Scientist: Our target is a bacterial carrier domain-containing protein, and the binder, an antibody Fv, covers a mostly helical surface that mixes hydrophobic and acidic side chains.

The target sequence: MTDAEILTLMQSSLDEVAPGWSKDVKELAPSVKFRDMNVDSVQIMEMVGIIEEQVDVQFADEDLATISKVGDMLALIKKVTA

The starting Fv: VH: QVQLVQSGAEVKKPGSSVKVSCKASGGDLSNLVISWVRQAPGQGLEWMGWIVIDRGRTNYAQKFQGRVIITADESSNTAYMELNSLKSEDTAVYYCAKQQLIIFPNGASATFTGLDIWGQGTMVTVSS VL: DIVLTQTPLSLPVSLGDQASISCRSSQSLVYSNGSSRLHWYLQKPGQSPKLLIYKASNRYSGVPDRFSGSGSGTDFTLKISRVEAEDLGVYFCSQLLRYVRITFGAGTKLELK

Here is the predicted structure of the unmutated complex.
């Protein structure tokens, strides 16, 4: 998947599980930290669940433990969908 | 420590509906996710679905899709499970259970590590 | 969906025995060789289930150290080093799929000979 396709998937997933996620950010860019978004850890896990369903994988918790910003999740998704 | 208290036992006729409540109290009630699991007499555990209490977002097991409705009242930290078109095969103990949440050191993501707190169970008997 | 197959379905023991219970997943969905979302529960007679082991090998709070879990991928084992009377009951393995769907094994009844 391309970076743009992955970011679109992440955005549509966040729109579903965390309406209002974009309140304090202008766009879903790789440099944006999840802590700076209007989301909690459960909403991020719900986003991950939707992504796992769409790309038909299950991410290891050890990989998810290293995710702090949009770019980190983008890189993980690219790695598993290559 | 979170505690889950369920409504009392019910006897129902085939074709009717049942609605079981599960009230959470005590402990840290933030980010509360409640699963419903049933157990027919002498049988194993069967997951029905879950709800995120403060968001109302649900996920249902495929077997129960269209028959089960899980809802919540955030103000009272209470989840409800309604099962429609009851059959004798729906005779079971219905449990609610809380997902254990562990937030990773990154603070941005978390993992569910099982159903750590269970209600006492609600017996639902479906008979003519 | 993932099918979890437990063996044996019944495990008769004497107190003080070592016990071993197997759970096999129909497929490994974990992208890497990281921890599986596999959990173990004990249901004692007349009680609600209680969490014993989470993520294959981590003991839940208050669980005695005679309980240990191991395995990865598709094959998982719960061991009890010395069975005590309070350990009797039905053991279930469980897996969380896609952080949204939970499946259980059929259970293993640990009972006295």
């Amino acid at each position: 998947m391309t970076d743009a396709e992955i970011l679109t998937l992440m955005q549509s997933s966040l729109d579903e599980v965390a309406p209002g996620w974009s309140k304090d950010v202008k766009e879903l860019a790789p440099s944006v930290k999840f802590r700076d978004m209007n989301v909690d850890s459960v909403q991020i896990m719900e986003m991950v669940g939707i992504i796992e369903e769409q790309v038909d994988v299950q991410f290891a918790d050890e990989d998810l433990a290293t995710i702090s910003k949009v770019g980190d999740m983008l890189a993980l998704i690219k790695k598993v969908t290559a | 420590q979170v505690q889950l208290v369920q409504s009392g036992a019910e006897v129902k006729k085939p074709g009717s509906s049942v609605k079981v409540s599960c009230k959470a109290s005590g402990g840290d009630l933030s980010n509360l996710v409640i699963s419903w699991v049933r157990q027919a007499p002498g049988q194993g555990l069967e997951w029905m679905g879950w709800i995120v209490i403060d968001r109302g977002r649900t996920n249902y097991a495929q077997k129960f899709q269209g028959r089960v409705i899980i809802t919540a009242d955030e103000s009272s930290n209470t989840a409800y499970m309604e099962l429609n078109s009851l059959k004798s095969e729906d005779t079971a103990v219905y449990y609610c259970a809380k997902q254990q949440l562990i937030i990773f050191p990154n603070g941005a993501s978390a993992t569910f590590t099982g159903l750590d707190i269970w209600g006492q169970g609600t017996m639902v008997t479906v008979s003519s | 969906d993932i099918v979890l197959t437990q063996t044996p379905l019944s495990l008769p023991v004497s107190l003080g025995d070592q016990a071993s219970i197997s759970c096999r997943s129909s497929q490994s969905l974990v992208y890497s060789n990281g921890s599986s979302r596999l959990h173990w529960y004990l249901q004692k007679p007349g009680q609600s289930p209680k969490l014993l082991i989470y993520k294959a090998s981590n003991r839940y709070s208050g669980v005695p150290d005679r309980f240990s879990g191991s395995g990865s991928g598709t094959d998982f084992t719960l061991k009890i080093s010395r069975v005590e009377a309070e350990d009797l009951g039905v053991y279930f393995c469980s897996q969380l799929l896609r952080y949204v769907r939970i499946t259980f094994g059929a259970g293993t009844k640990l009972e006295l000979k």

Colleague: All structures and outcomes here are computed, with nothing measured. H: and L: mark heavy- and light-chain residues, numbered sequentially along each chain; unprefixed residues are the target's. Each step changes the running best, initially the starting Fv.

Scientist: Does H:F104Y/H:P105E/L:K55Y strengthen the hold on the target?

Colleague: No, predicted binding weakens. In CDR-H3, H:Y104 keeps the phenylalanine's packing on D61, L64 and A65 and adds a hydrogen bond to D61, while H:E105, like the proline, finds no steady partner. In CDR-L2, L:K55Y trades a salt bridge with D61 for a hydrogen bond. Losing positive charge near an acidic surface may contribute.

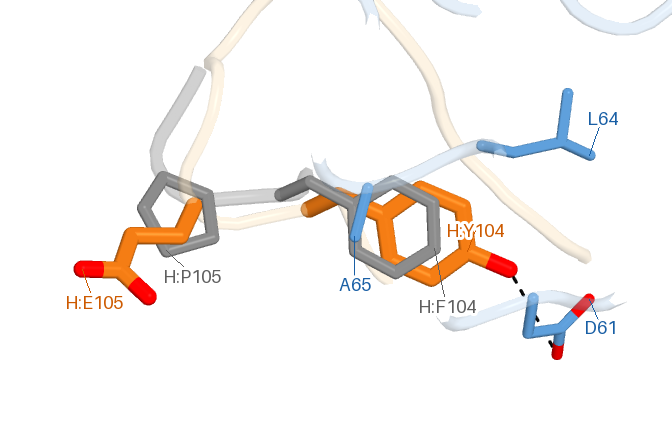
H:F104Y and H:P105E near D61, L64 and A65, with old side chains gray, new ones orange and target residues blue. Throughout, dashed lines are the polar contacts of just the one model drawn; only those that persist from model to model count as bonds in the text.

Scientist: Does H:F104L/H:A108L/H:T111D improve complementarity?

Colleague: No, modelled binding worsens. All three lie in CDR-H3. H:L104 keeps L64 but loses D61 and A65, and H:L108 rests on F34 as alanine does. H:D111 replaces a lightly touching threonine with a negative charge near D61, so repulsion and reduced packing are both plausible causes.

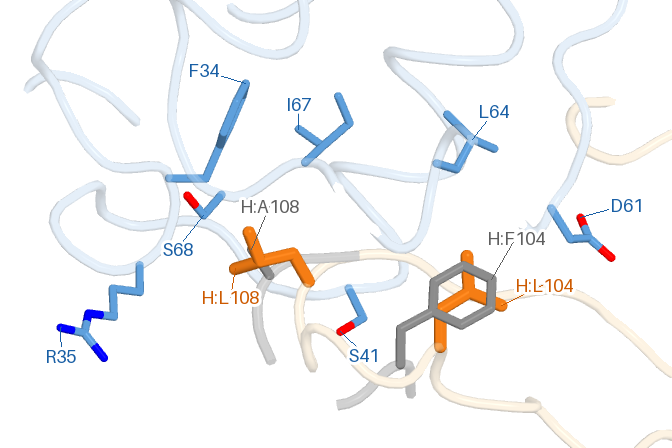
H:A108L and H:F104L with F34, R35, D61 and L64.

Scientist: Which binds more tightly, H:A110R or the running best?

Colleague: The running best, by a wide predicted margin. This CDR-H3 alanine sits against M45, and with arginine there is no reliable bound structure. The long, charged side chain probably lacks room.

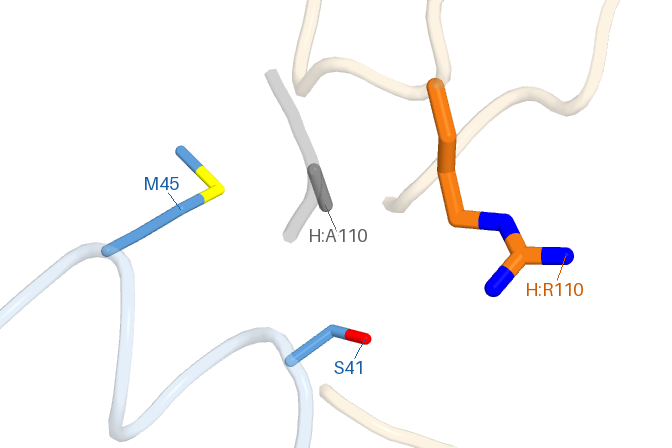
H:A110R laid onto the earlier design's pose, beside S41 and M45.

Scientist: I only have budget for improvements. Does H:R57H/H:A110H/L:R101Y qualify?

Colleague: It doesn't; expected binding falls sharply. The changes remove a CDR-H2 arginine that touches V17 and pairs with E46, enlarge the alanine against M45, and replace a CDR-L3 arginine lacking steady contacts. The variant's placement is too uncertain to separate their effects.

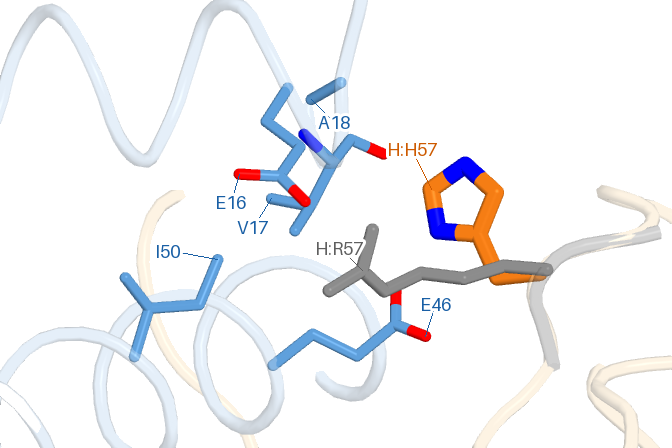
H:R57H laid onto the earlier design's pose, near V17 and E46.

Scientist: Verdict on H:R55S?

Colleague: Predicted neutral, so it isn't kept. This CDR-H2 arginine only grazes D40 and Q43, and serine makes no lasting contact. There seems little to lose here in the starting design.

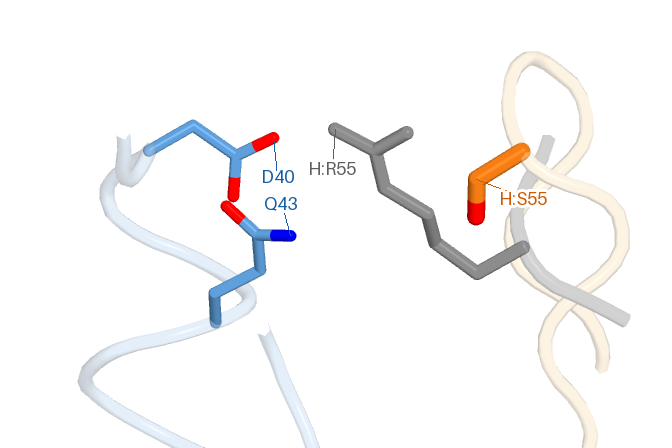
H:R55S near D40 and Q43.

Scientist: Does H:A108L alone strengthen the hold?

Colleague: No, computed binding stays roughly level. Leucine extends alanine's contact with F34 to R35, I44 and S68, and its backbone hydrogen-bonds to S41. However, H:R57 leaves V17 and L:Y31 leaves K79 and V80, so gains and losses may cancel.

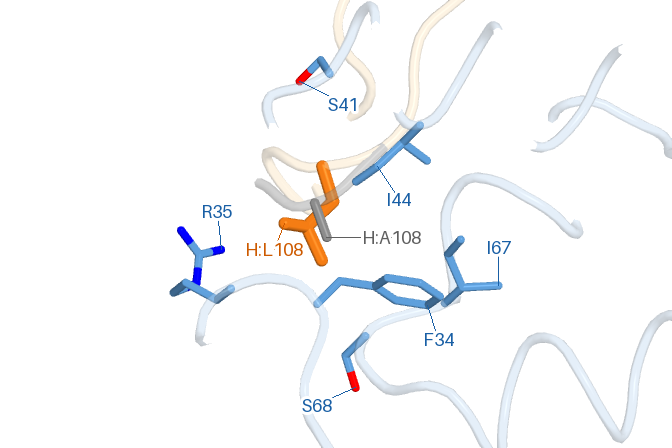
H:A108L among F34, R35, S41, I44 and S68.

Scientist: Does H:L101D/H:A110V/L:K55Y give a better fit?

Colleague: No, predicted binding is far worse, with no dependable docking arrangement. The changes put charge where a CDR-H3 leucine meets V42, add bulk beside M45 and remove the lysine paired with D61. Any of these could hurt.

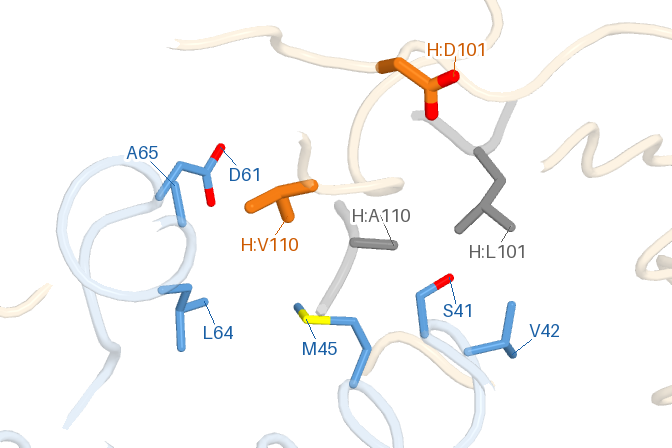
H:A110V and H:L101D with S41, V42 and M45.

Scientist: Compare H:R55T/H:N106S/H:S109D with the running best. Which binds more tightly?

Colleague: The running best is strongly favored, and the model cannot settle where the variant sits. H:R55 makes little contact, but in CDR-H3, H:N106 hydrogen-bonds to the backbone of L64, A65 and I67, and H:S109 to that of L64. Serine may be too short to replace asparagine, and aspartate may suit the hydrophobic surroundings poorly.

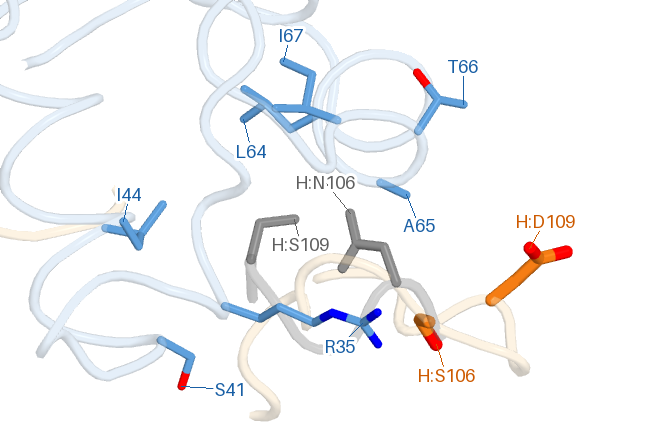
H:N106S and H:S109D near I44, L64, A65 and I67.

Scientist: Does L:Y31D/L:S35N/L:Y99S earn a place in my budget?

Colleague: It does; predicted binding rises, making this the running best. In CDR-L1, L:D31 lies against Q58 and A60, whereas tyrosine reaches K79 and V80, and L:N35 brushes E62 where serine has no steady contact. In CDR-L3, L:Y99S gives up packing on M45 and L64 and a hydrogen bond to D61. Meanwhile L:N33 gains A60, and H:R57 gains V42 and Q43. Shedding two large rings may let the Fv settle differently, but no single change can be credited.

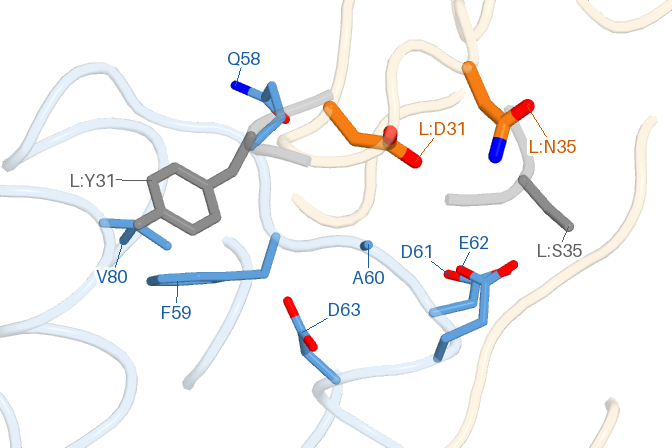
L:Y31D and L:S35N with Q58, A60, E62 and V80.

Scientist: Verdict on L:Q27H/L:N35R/L:V100N?

Colleague: Detrimental in the model. In CDR-L1, L:Q27H loses a faint contact with D56, while L:N35R gains a salt bridge with E62. In CDR-L3, L:V100N loses packing on E46, and H:R57 also drops its hydrogen bond to the V17 backbone. The new charge pair apparently cannot offset the losses.

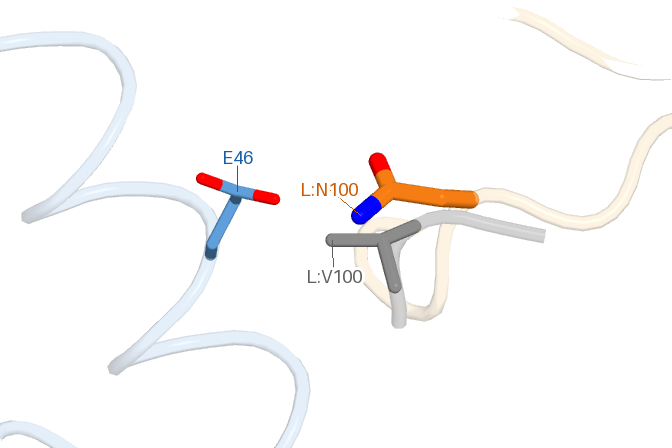
L:V100N beside E46.

Scientist: Does H:S109F strengthen the hold?

Colleague: Yes, predicted binding strengthens, and the change joins the running best. Serine by now only skims its neighbors, whereas phenylalanine nestles among F34, I44, V48, L64, I67 and M73. The ring appears to fill a hydrophobic pocket that serine leaves largely empty, though L:D31 now sits near the like-charged E62.

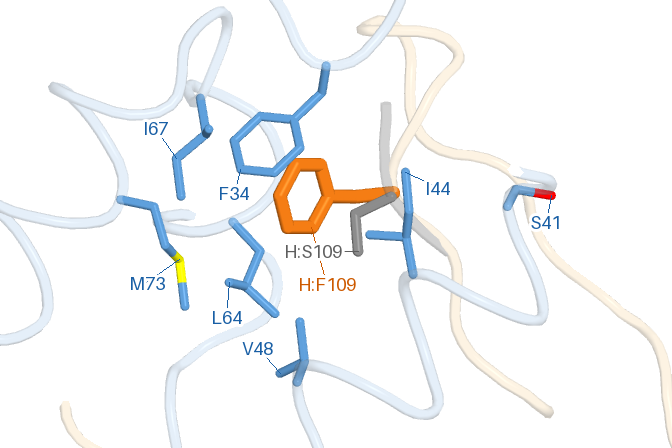
H:S109F among F34, I44, V48, L64, I67 and M73.

Scientist: Does H:G107S improve complementarity?

Colleague: No, computed binding worsens greatly. This CDR-H3 glycine lightly touches R35 and S41. Serine gains hydrogen bonds with R35 and L64 and contact with A65, but H:W50, H:V52 and H:R55 all lose V42. Glycine may permit a loop shape that keeps CDR-H2 seated.

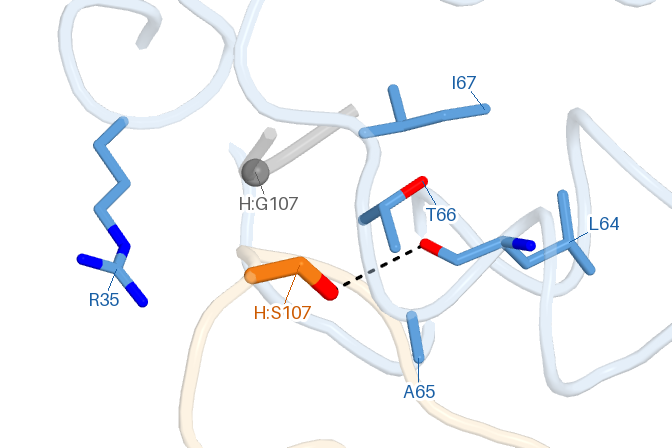
H:G107S near R35, L64 and A65, with the old binder laid onto the new pose.

Scientist: Which binds more tightly, H:G107S/L:V30L/L:N33G or the running best?

Colleague: The running best, by far, in the prediction. H:S107 makes similar contacts, and H:W50 and H:R55 again leave V42. In CDR-L1, L:V30L keeps only a glancing contact with Q58, while L:N33G loses a hydrogen bond to E62 and most contact with A60. Neither rescues the serine.

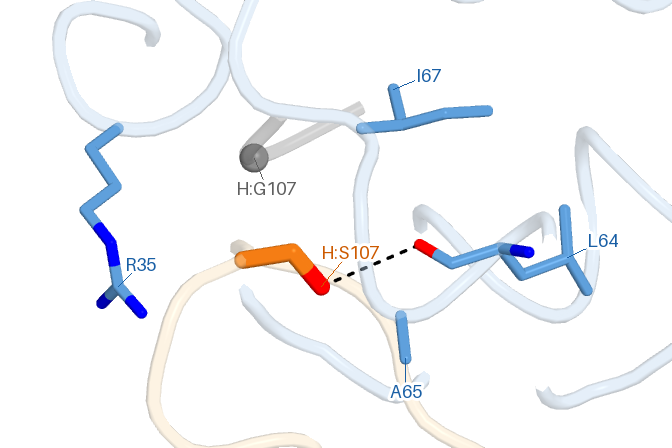
H:G107S near R35, L64, A65 and I67, with the old binder laid onto the new pose.

Scientist: On my budget, does H:V52I/H:T111K/L:V100R qualify?

Colleague: It doesn't; expected binding drops steeply. H:I52 still meets V42 from CDR-H2, and H:K111 remains marginal to M45 and D61. L:V100R exchanges a slight touch on E46 for a salt bridge with E53. However, H:W50 loses V42 and E46, and H:N59 loses its hydrogen bond to E46, suggesting that CDR-H2 is displaced.

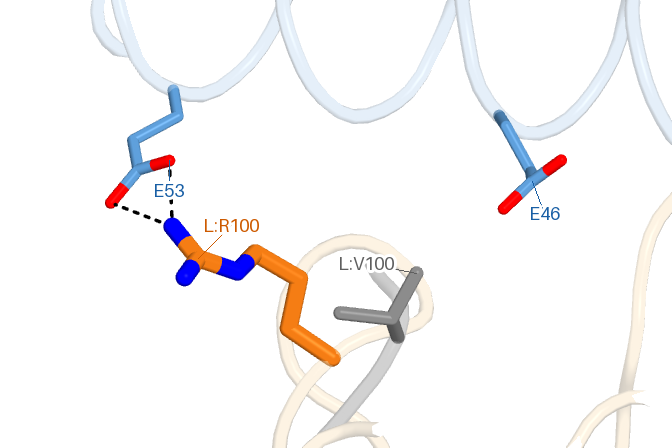
L:V100R with E46 and E53.

Scientist: Verdict on H:F109W?

Colleague: Strongly detrimental, as modelled. Tryptophan loses the pocket contacts of phenylalanine and lies on M45 instead, while CDR-H2 loses contacts with V42 and E46. The double ring is probably too large to enter.

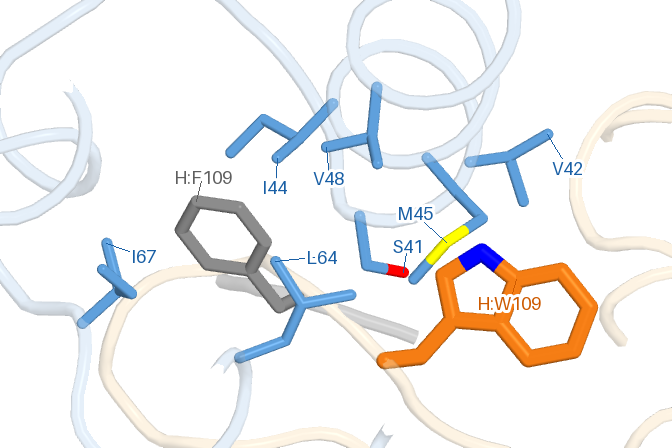
H:F109W with I44, M45, V48, L64 and I67.

Scientist: Does H:A110R strengthen the hold in the current background?

Colleague: No, predicted binding is much weaker. Arginine keeps alanine's contact with S41 and adds a hydrogen bond there, but H:R55 and H:R57 lose V42, and H:N59 loses E46. Its bulk may push the neighboring loop away.

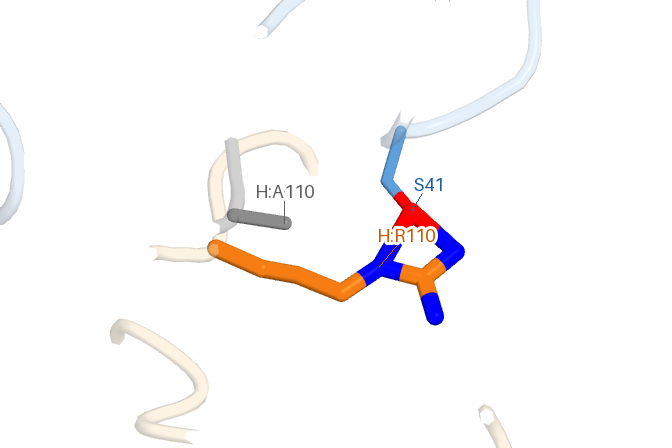
H:A110R beside S41.

Scientist: Which design comes out best overall?

Colleague: The one carrying L:Y31D/L:S35N/L:Y99S and H:S109F. Its predicted binding is far better than the start's, and its interface is modelled with confidence.

Its sequence: VH: QVQLVQSGAEVKKPGSSVKVSCKASGGDLSNLVISWVRQAPGQGLEWMGWIVIDRGRTNYAQKFQGRVIITADESSNTAYMELNSLKSEDTAVYYCAKQQLIIFPNGAFATFTGLDIWGQGTMVTVSS VL: DIVLTQTPLSLPVSLGDQASISCRSSQSLVDSNGNSRLHWYLQKPGQSPKLLIYKASNRYSGVPDRFSGSGSGTDFTLKISRVEAEDLGVYFCSQLLRSVRITFGAGTKLELK

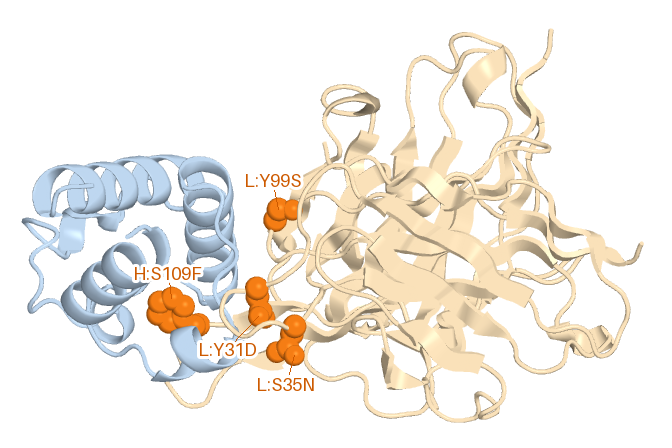
The final complex, with the target pale blue, the binder pale orange and side chains that differ from the start as orange spheres.

Scientist: So what does this target want from a binder?

Colleague: The predictions favor phenylalanine at H:109, filling the hydrophobic pocket, with glycine at H:107 and a small side chain at H:110. Around these, H:N106 bonds to the target's backbone, H:F104 covers L64 and A65, and H:F112 meets M45. They also favor keeping H:W50, H:V52 and H:L101 against V42, and H:R57 and H:N59 paired with E46, although these roles rest mainly on contacts and combined changes.

On the light chain, they favor L:D31, L:N35 and L:S99 as a set. The acidic rim is met by arginines: L:R37 at D61, L:R98 at E52 and D61, L:R101 at E53 and H:R55 at D40. The predictions argue against tryptophan at H:109, serine at H:107, bulk at H:110, and any new hydrogen bond or salt bridge that comes at the cost of CDR-H2's contacts with V42 and E46.